# Mutational analysis of a minibinder against an amidase

A helical tyrosine, flanked by leucine, methionine and lysine side chains, marks the site examined here on an N-acetylmuramoyl-L-alanine amidase from Alphaproteobacteria. Enzymes of this class cleave bacterial cell-wall peptidoglycan.

Target sequence: MQFNTSYASSNYNDRPCDITHIVLHYTDLPTAADSIAILCDVKRQVSAHYLIDYDGSIYNLVPDEKRAWHAGVSTWQGRDNVNDYSIGIEIQNKGTLVTPVEPYAIEQMNALVKLLKYLTMLHNIQPHNIIGHSDVAPGRKIDPGEHFDWHWLKEKGFGKCLI

Starting binder, 87 residues: MLRYKVIFTYGNGKEKITGELKVKTNELTEEIVIELFELMIEFNVPEDEKRFKIYGLDFGKDHVVLEAVNKDTDPPAYARLELIRQN

In silico complex, binder last:
Amino acid sequence: MQFNTSYASSNYNDRPCDITHIVLHYTDLPTAADSIAILCDVKRQVSAHYLIDYDGSIYNLVPDEKRAWHAGVSTWQGRDNVNDYSIGIEIQNKGTLVTPVEPYAIEQMNALVKLLKYLTMLHNIQPHNIIGHSDVAPGRKIDPGEHFDWHWLKEKGFGKCLI
Amino acid sequence: MLRYKVIFTYGNGKEKITGELKVKTNELTEEIVIELFELMIEFNVPEDEKRFKIYGLDFGKDHVVLEAVNKDTDPPAYARLELIRQN
């Protein structure tokens, strides 16, 4: 499925270093349209490179080589400013808005695996350097949540659980 | 580690995407090249234009060229993936 590039965020700046990591998020919003509106709103000062909708459609909102504003105040393995060296992927999911938690659709997870394979090959990202927002902002962020199946992702060859 | 510049073109050169591939020495394979090509097609080529068949794979140690054609159009559409060793 071709990337949807119909929406572009201006919420980015230049990277000071190479891309080495991917950070997974959930949107915590009802729809992809709501999420795109926020991620592209110049006043909100947040963005991500990709959004994966419920049906597995992938939006590319920020060019990979640009620094998107997705991780906030962040540290990973002693290194700050995770936005500097990471690609941010938002997965459309209602997150904390609903009880019980909304599971991730299989279409989204299959699209994620294809996207991860593409990005890790194209940017030479180590497969174990795919991590969650909660990993880089512990105590502050909880996404992609306990309902994100890191072990399933490991079986596909990706994610922090590889090590 | 060997570093390769990645150059993907389709639409007779009108569309160009670049990247970098790193592999351990002697671990670049035809299967890796074909897999990368298929992913480049998947994400960057319109759905109705994705029927490329590989007709050439020149697998040199410093320069890899994969070429493919889609004959569903008139004139045929071409796609090309190049890997150019950097080190």

In the starting complex, binder helix 1 lies against target Lys114, Leu115, Lys117, Tyr118 and Met121 and reaches the target's N-terminus, while binder strand 2 meets target Leu122 and Asn124. All structures and effects on binding are computed, so they are plausible estimates and not measurements. Each mutant is made from, and compared with, the best design so far.

## 1. Gly19Glu

Gly19, in binder strand 2, only grazes target Leu122. The predicted effect of Gly19Glu on binding is favorable, and the mutation is carried forward.

Binder Glu19 and Leu21 now rest against Leu122, binder Lys22 trades target Asn124 for a salt bridge with target Asp18, and binder Met1 meets Asn124. Hydrogen bonds from binder Glu20 to Leu122 and from binder Asn44 to target Tyr118 are lost. Better coverage of the leucine and the new charge pair probably outweigh these losses.

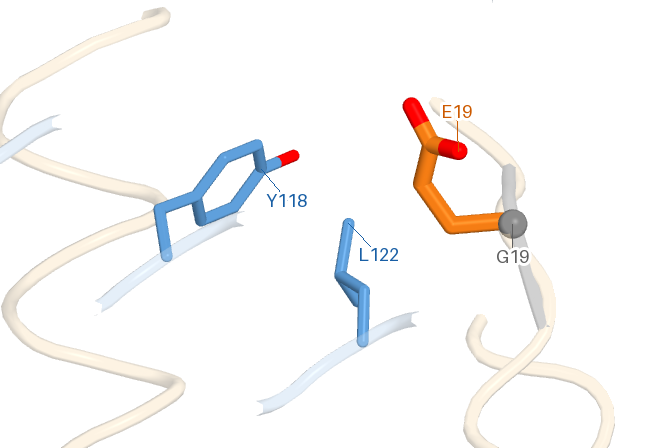
Gly19Glu with target Tyr118 and Leu122, the previous binder superposed on the new pose; the old side chain is gray, the new one orange and target residues blue. Throughout, dashed lines are the polar contacts of just the one model drawn; some don't hold up in repeat predictions, and the text doesn't count them.

## 2. Glu42Leu

Glu42, in binder helix 1, hydrogen-bonds to the backbone of target Met1 and Gln2 and forms a salt bridge with target Lys114. Glu42Leu greatly lowers predicted affinity and is not kept.

The leucine retains only packing against Lys114. A hydrocarbon side chain can neither accept a hydrogen bond nor pair with a charge, which likely loosens the hold on the target's N-terminus.

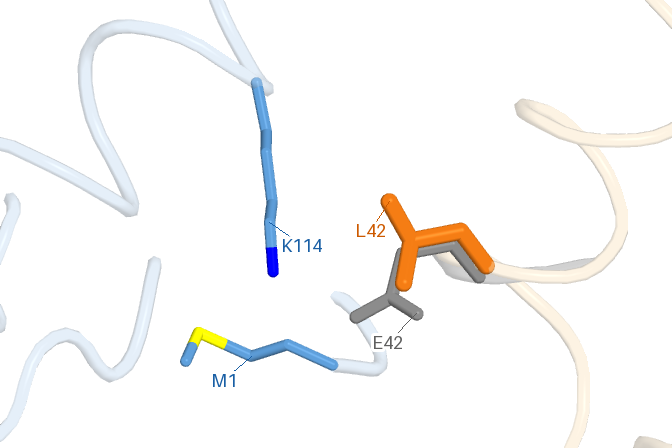
Glu42Leu with target Met1 and Lys114.

## 3. Phe43Leu

Phe43, in binder helix 1, sits among target Phe3, Ile58, Lys114, Leu115 and Tyr118, and shares a backbone hydrogen bond with Phe3. With Phe43Leu, modelled binding weakens sharply, so phenylalanine stays.

The mutant cannot be placed reliably on the target. Leucine is hydrophobic but smaller and not aromatic, suggesting that this pocket needs the size or shape of the ring.

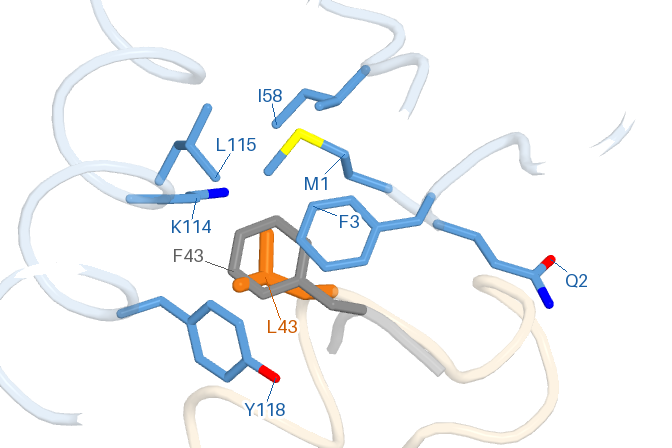
Phe43Leu with target Met1, Gln2, Phe3, Ile58, Lys114, Leu115 and Tyr118.

## 4. Phe43Asn

Here asparagine replaces the same binder ring, which fills the pocket around target Phe3 and Tyr118. The computed effect of Phe43Asn on binding is strongly unfavorable, and the mutant is set aside.

Again, no dependable bound arrangement emerges. Asparagine presumably underfills the pocket, as leucine would, and also brings a polar amide into largely nonpolar surroundings.

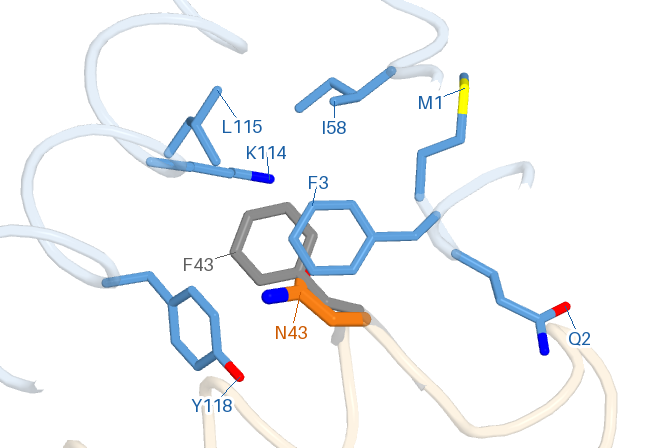
Phe43Asn superposed on the earlier design's pose, with target Met1, Gln2, Phe3, Ile58, Lys114, Leu115 and Tyr118.

## 5. Glu20Arg

Glu20, in binder strand 2, makes only marginal contact with target Leu122. Glu20Arg lowers expected affinity by a wide margin and is discarded.

The mutant's position on the target is uncertain, and so faint an original contact does not explain the loss. A long, positive side chain may be poorly tolerated here.

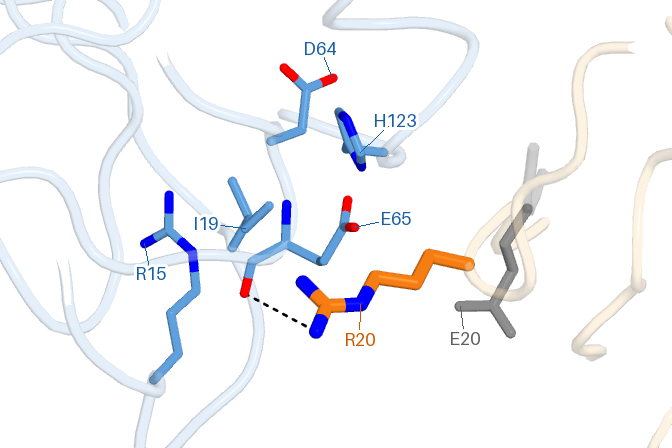
Glu20Arg with target Arg15, Ile19, Asp64, Glu65 and His123.

## 6. Asp62Asn

Asp62 lies in a binder loop and has no persistent contact with the target. With Asp62Asn, predicted binding holds about steady, and the best design so far keeps aspartate.

The asparagine also fails to engage the target, although binder Glu35 loses its packing against target Lys117. The charge at this loop position appears to matter little.

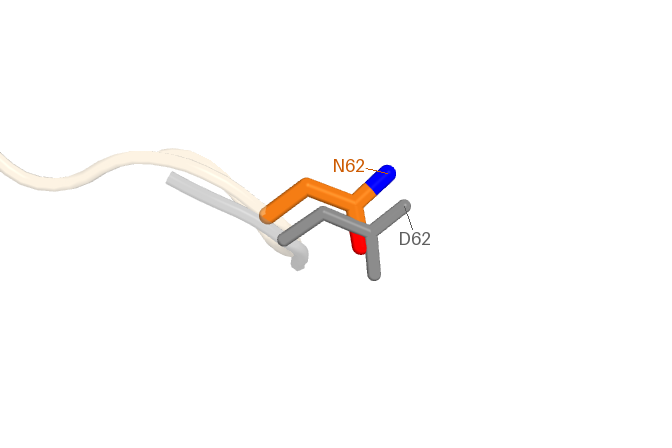
Asp62Asn, with no target residue near enough to be drawn.

## 7. Glu20Thr

Threonine now replaces binder Glu20, the strand 2 residue that brushes target Leu122. The modelled effect of Glu20Thr on binding is favorable, and the mutation is retained.

Thr20 touches Leu122 just as lightly, so contacts do not account for the gain. Threonine is β-branched and well suited to strands, and it may steady this one better than glutamate or arginine does.

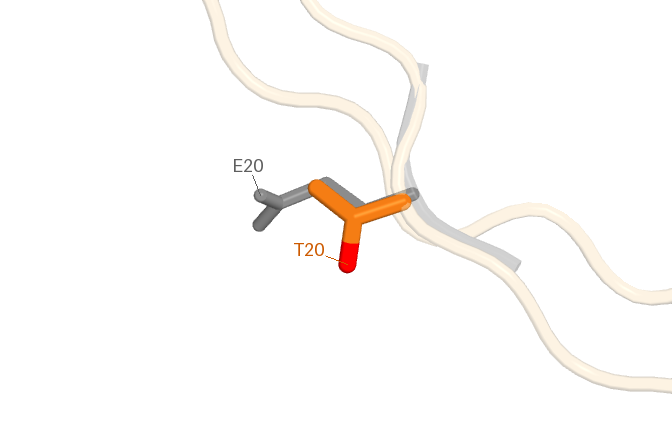
Glu20Thr, with no target residue near enough to be drawn.

## 8. Leu39Tyr

Leu39, in binder helix 1, lies against target Lys117, Tyr118 and Met121. Leu39Tyr reduces computed affinity and is not adopted.

The tyrosine reaches the same residues, but binder Phe43 loses contact with target Ile58 and Leu115. The bulkier side chain may prop the helix away from the target and partly lift Phe43, one turn along, from its pocket.

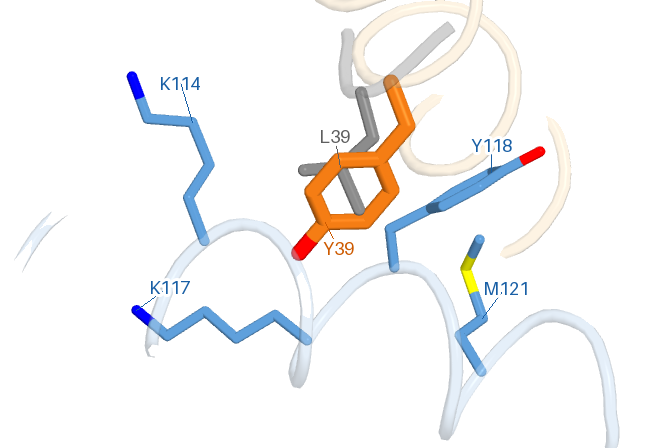
Leu39Tyr with target Lys114, Lys117, Tyr118 and Met121.

## 9. Leu21Phe, Glu42Tyr, Pro46Thr and Lys50Tyr

Binder Leu21, in strand 2, contacts target Met121 and Leu122, and binder Glu42, in helix 1, hydrogen-bonds to the backbone of target Met1. Binder loop residues Pro46 and Lys50 skim target Gln2, and Lys50 also skims target Met1. With Leu21Phe, Glu42Tyr, Pro46Thr and Lys50Tyr together, predicted binding weakens greatly, and none is kept.

The complex is too uncertain for new contacts to be assigned. Loss of Glu42 is a plausible contributor, given Glu42Leu, but the four effects cannot be separated.

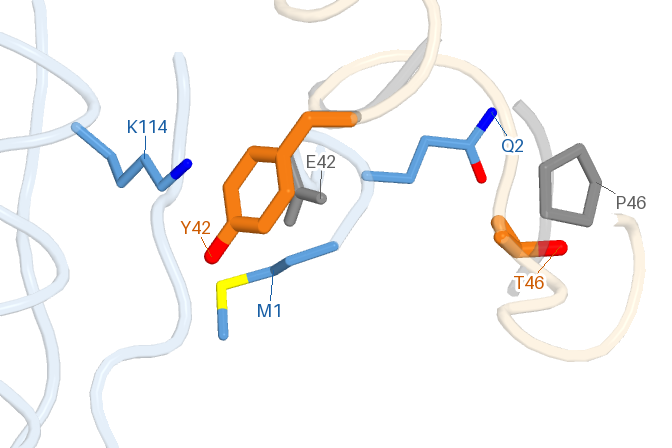
Glu42Tyr and Pro46Thr with target Met1, Gln2 and Lys114.

## 10. Asn44His

Asn44, in binder helix 1, hydrogen-bonds through its backbone to target Gln2. The expected effect of Asn44His on binding is favorable, and this mutant becomes the best design so far.

His44 preserves that bond, leans on target Phe3 and hydrogen-bonds to target Tyr118. Elsewhere, binder Arg3 gains a salt bridge with target Asp18. The imidazole probably suits this spot because it offers both a flat face for the phenylalanine and a polar nitrogen for the tyrosine.

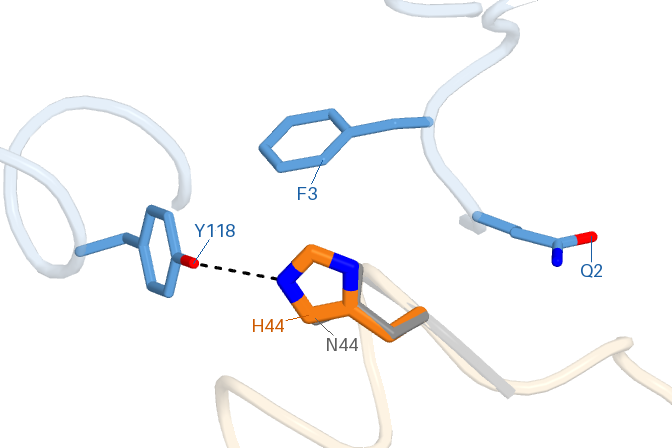
Asn44His with target Gln2, Phe3 and Tyr118.

## 11. Leu21Lys

Leu21, in binder strand 2, covers target Met121 and Leu122. Leu21Lys lowers predicted affinity, so leucine remains.

The lysine reaches Leu122 but not Met121. Binder Val23 and Lys24 take over contacts with Leu122 from binder Glu19 and Lys22, while Lys24 pairs with target Asp18 and Lys22 leaves target His123. The strand seems to slide along the target, perhaps because a charge fits this hydrophobic patch poorly.

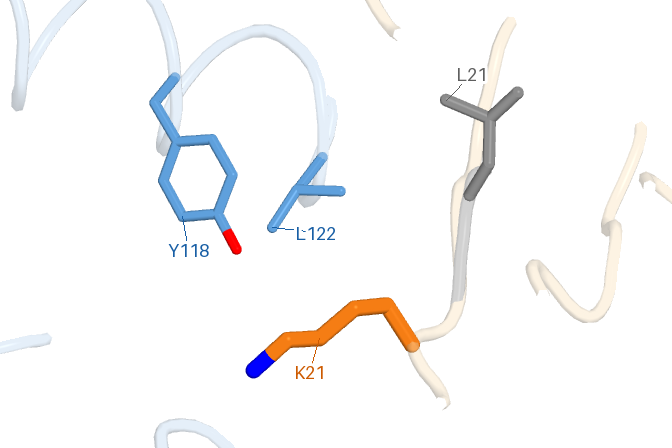
Leu21Lys with target Tyr118 and Leu122, the previous binder superposed on the new pose.

## 12. Ile32Phe

Ile32, in binder helix 1, rests on target Met121. With Ile32Phe, modelled binding improves, and the mutation is carried forward.

Phe32 also contacts Met121, while binder Leu21 and Leu36 cease to do so. Aromatic rings interact well with methionine sulfur, so a better-matched contact may compensate for the aliphatic ones lost.

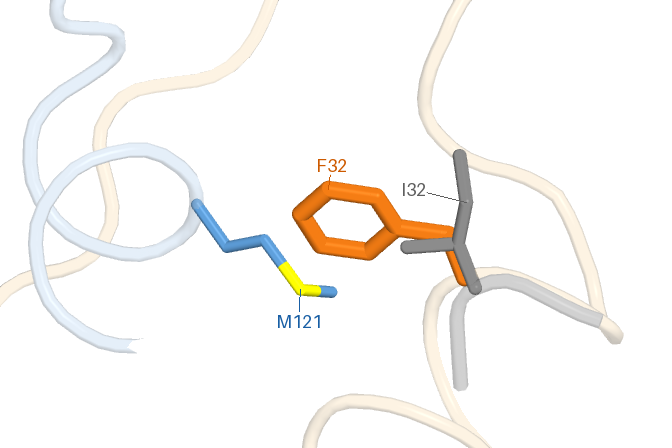
Ile32Phe with target Met121.

## 13. Thr20Lys

Thr20, in binder strand 2, lightly touches target Leu122 and His123. The computed effect of Thr20Lys on binding is unfavorable, and threonine is retained.

The lysine only just reaches target Glu65, without forming a salt bridge, and binder Lys22 loses a contact with target Asn124. Together with Glu20Arg and Glu20Thr, this suggests a preference for a short, strand-forming residue over a long, charged one.

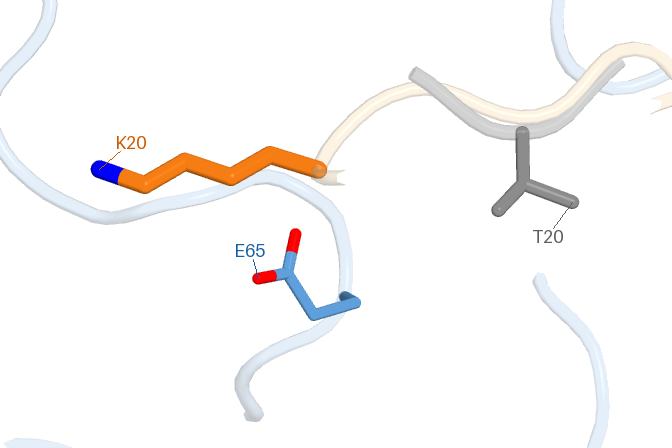
Thr20Lys with target Glu65, the previous binder superposed on the new pose.

## 14. Lys24Leu

Lys24, in the binder loop after strand 2, makes glancing contact with target Asn124. Lys24Leu decreases expected affinity, and the best design so far is unchanged.

Leu24 forms a backbone hydrogen bond with target Leu122, against which binder Val23 now packs. Binder Glu19 moves away from target Leu122 and Asp64, and binder Lys22 loses its salt bridge with target Asp18. The likely cost is a strand shift resembling that of Leu21Lys.

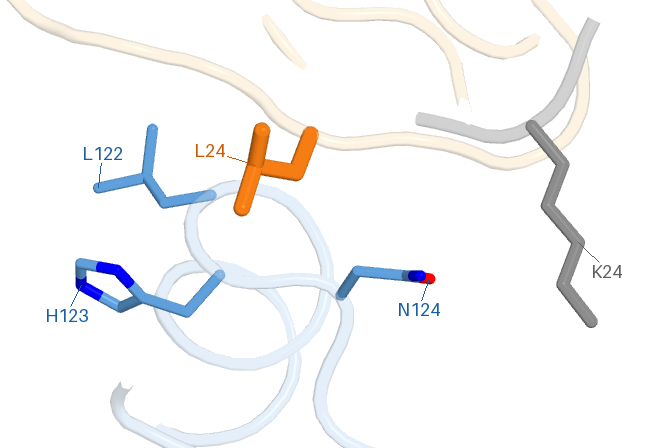
Lys24Leu with target Leu122, His123 and Asn124, the previous binder superposed on the new pose.

## 15. Lys24Leu, Met40Phe, Arg51Asp and Gly60Gln

Binder loop residue Lys24 grazes target Asn124, and binder Met40, in helix 1, lies on target Tyr118. Binder Arg51, in a loop, and Gly60, in strand 3, have no lasting target contact. With Lys24Leu, Met40Phe, Arg51Asp and Gly60Gln together, predicted binding improves, and all four are kept.

Phe40 spans target Tyr118 and Leu122, while Leu24 still only grazes Asn124 and Asp51 and Gln60 remain off the interface. Binder Lys22 loses its contact with Asn124. Broader hydrophobic coverage by Phe40 is a possible explanation, but no mutant isolates it. Since Lys24Leu alone is unfavorable, its companions apparently offset or alter its effect.

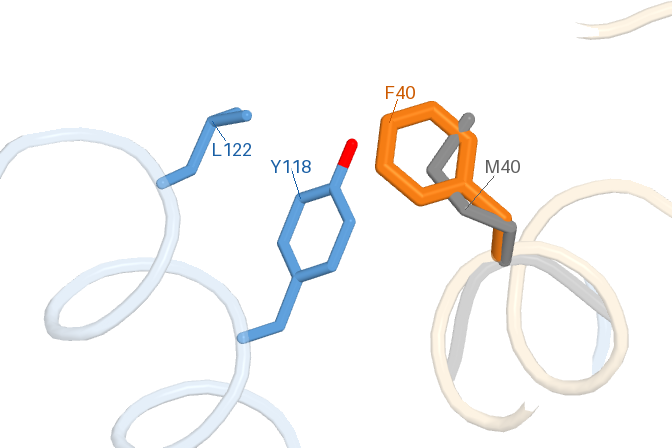
Met40Phe with target Tyr118 and Leu122.

## 16. Met1Leu, Glu42Ala, His44Tyr and Lys50Asn

In the binder's loops, Met1 contacts target Asn124, and Lys50 skims target Met1 and Gln2. In its helix 1, Glu42 bonds to target Met1, Gln2 and Lys114, and His44 engages target Gln2, Phe3 and Tyr118. The modelled effect of Met1Leu, Glu42Ala, His44Tyr and Lys50Asn on binding is strongly unfavorable, and none is adopted.

Leu1 and Tyr44 reproduce their predecessors' contacts, but Ala42 loses the hydrogen bonds and salt bridge, and Asn50 has no stable contact. Binder Val23 and Leu24 again displace binder Glu19 at target Leu122. Removal of the Glu42 carboxylate is a likely cause, consistent with Glu42Leu, although the other mutations may contribute.

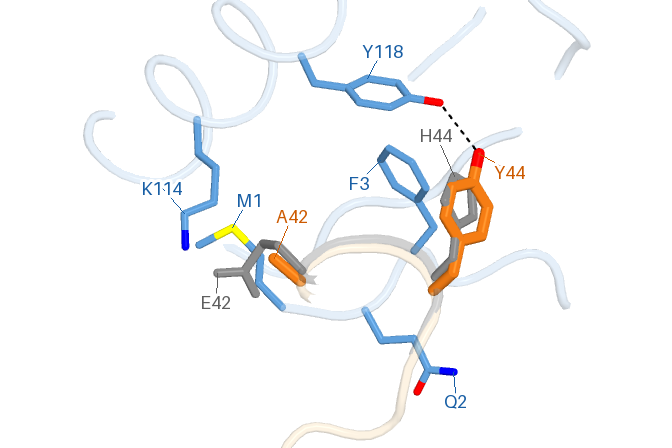
His44Tyr and Glu42Ala with target Met1, Gln2, Phe3, Lys114 and Tyr118.

## Final design and preferences of the site

Mutant 15 is the best overall, with predicted binding far better than that of the starting design and a confidently modelled interface. It carries Gly19Glu, Glu20Thr, Lys24Leu, Ile32Phe, Met40Phe, Asn44His, Arg51Asp and Gly60Gln.

Final binder sequence: MLRYKVIFTYGNGKEKITETLKVLTNELTEEFVIELFELFIEFHVPEDEKDFKIYGLDFQKDHVVLEAVNKDTDPPAYARLELIRQN

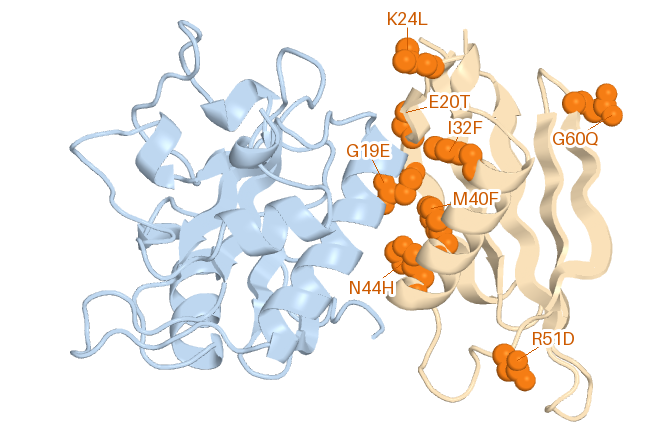
The whole final complex, with the target pale blue, the binder pale orange and side chains that differ from the start as orange spheres.

The predictions favor a binder anchored by two neighbors in helix 1. Phe43 fills the pocket formed by target Phe3, Ile58, Lys114, Leu115 and Tyr118, and Glu42 links the target's N-terminal backbone to Lys114. Around them, the preferred binder residues are a hydrogen-bonding ring such as histidine at 44, leucine at 39 and phenylalanine at 32, against target Met121. Phenylalanine at 40 fits over target Tyr118 and Leu122, though its support comes only from a combined mutant.

On binder strand 2, the predictions favor Glu19 and a hydrophobic Leu21 against target Leu122, even though Glu19 lies near the like charges of target Asp64 and Glu65. They also favor a compact threonine at 20, and an arrangement in which Lys22 pairs with target Asp18 and bonds to the backbone of Leu122. They weigh against smaller side chains at binder position 43, loss of the carboxylate at 42, a bulky tyrosine at 39, positive residues at 20 or 21, and changes that slide the strand so that binder Val23 replaces Glu19 against target Leu122.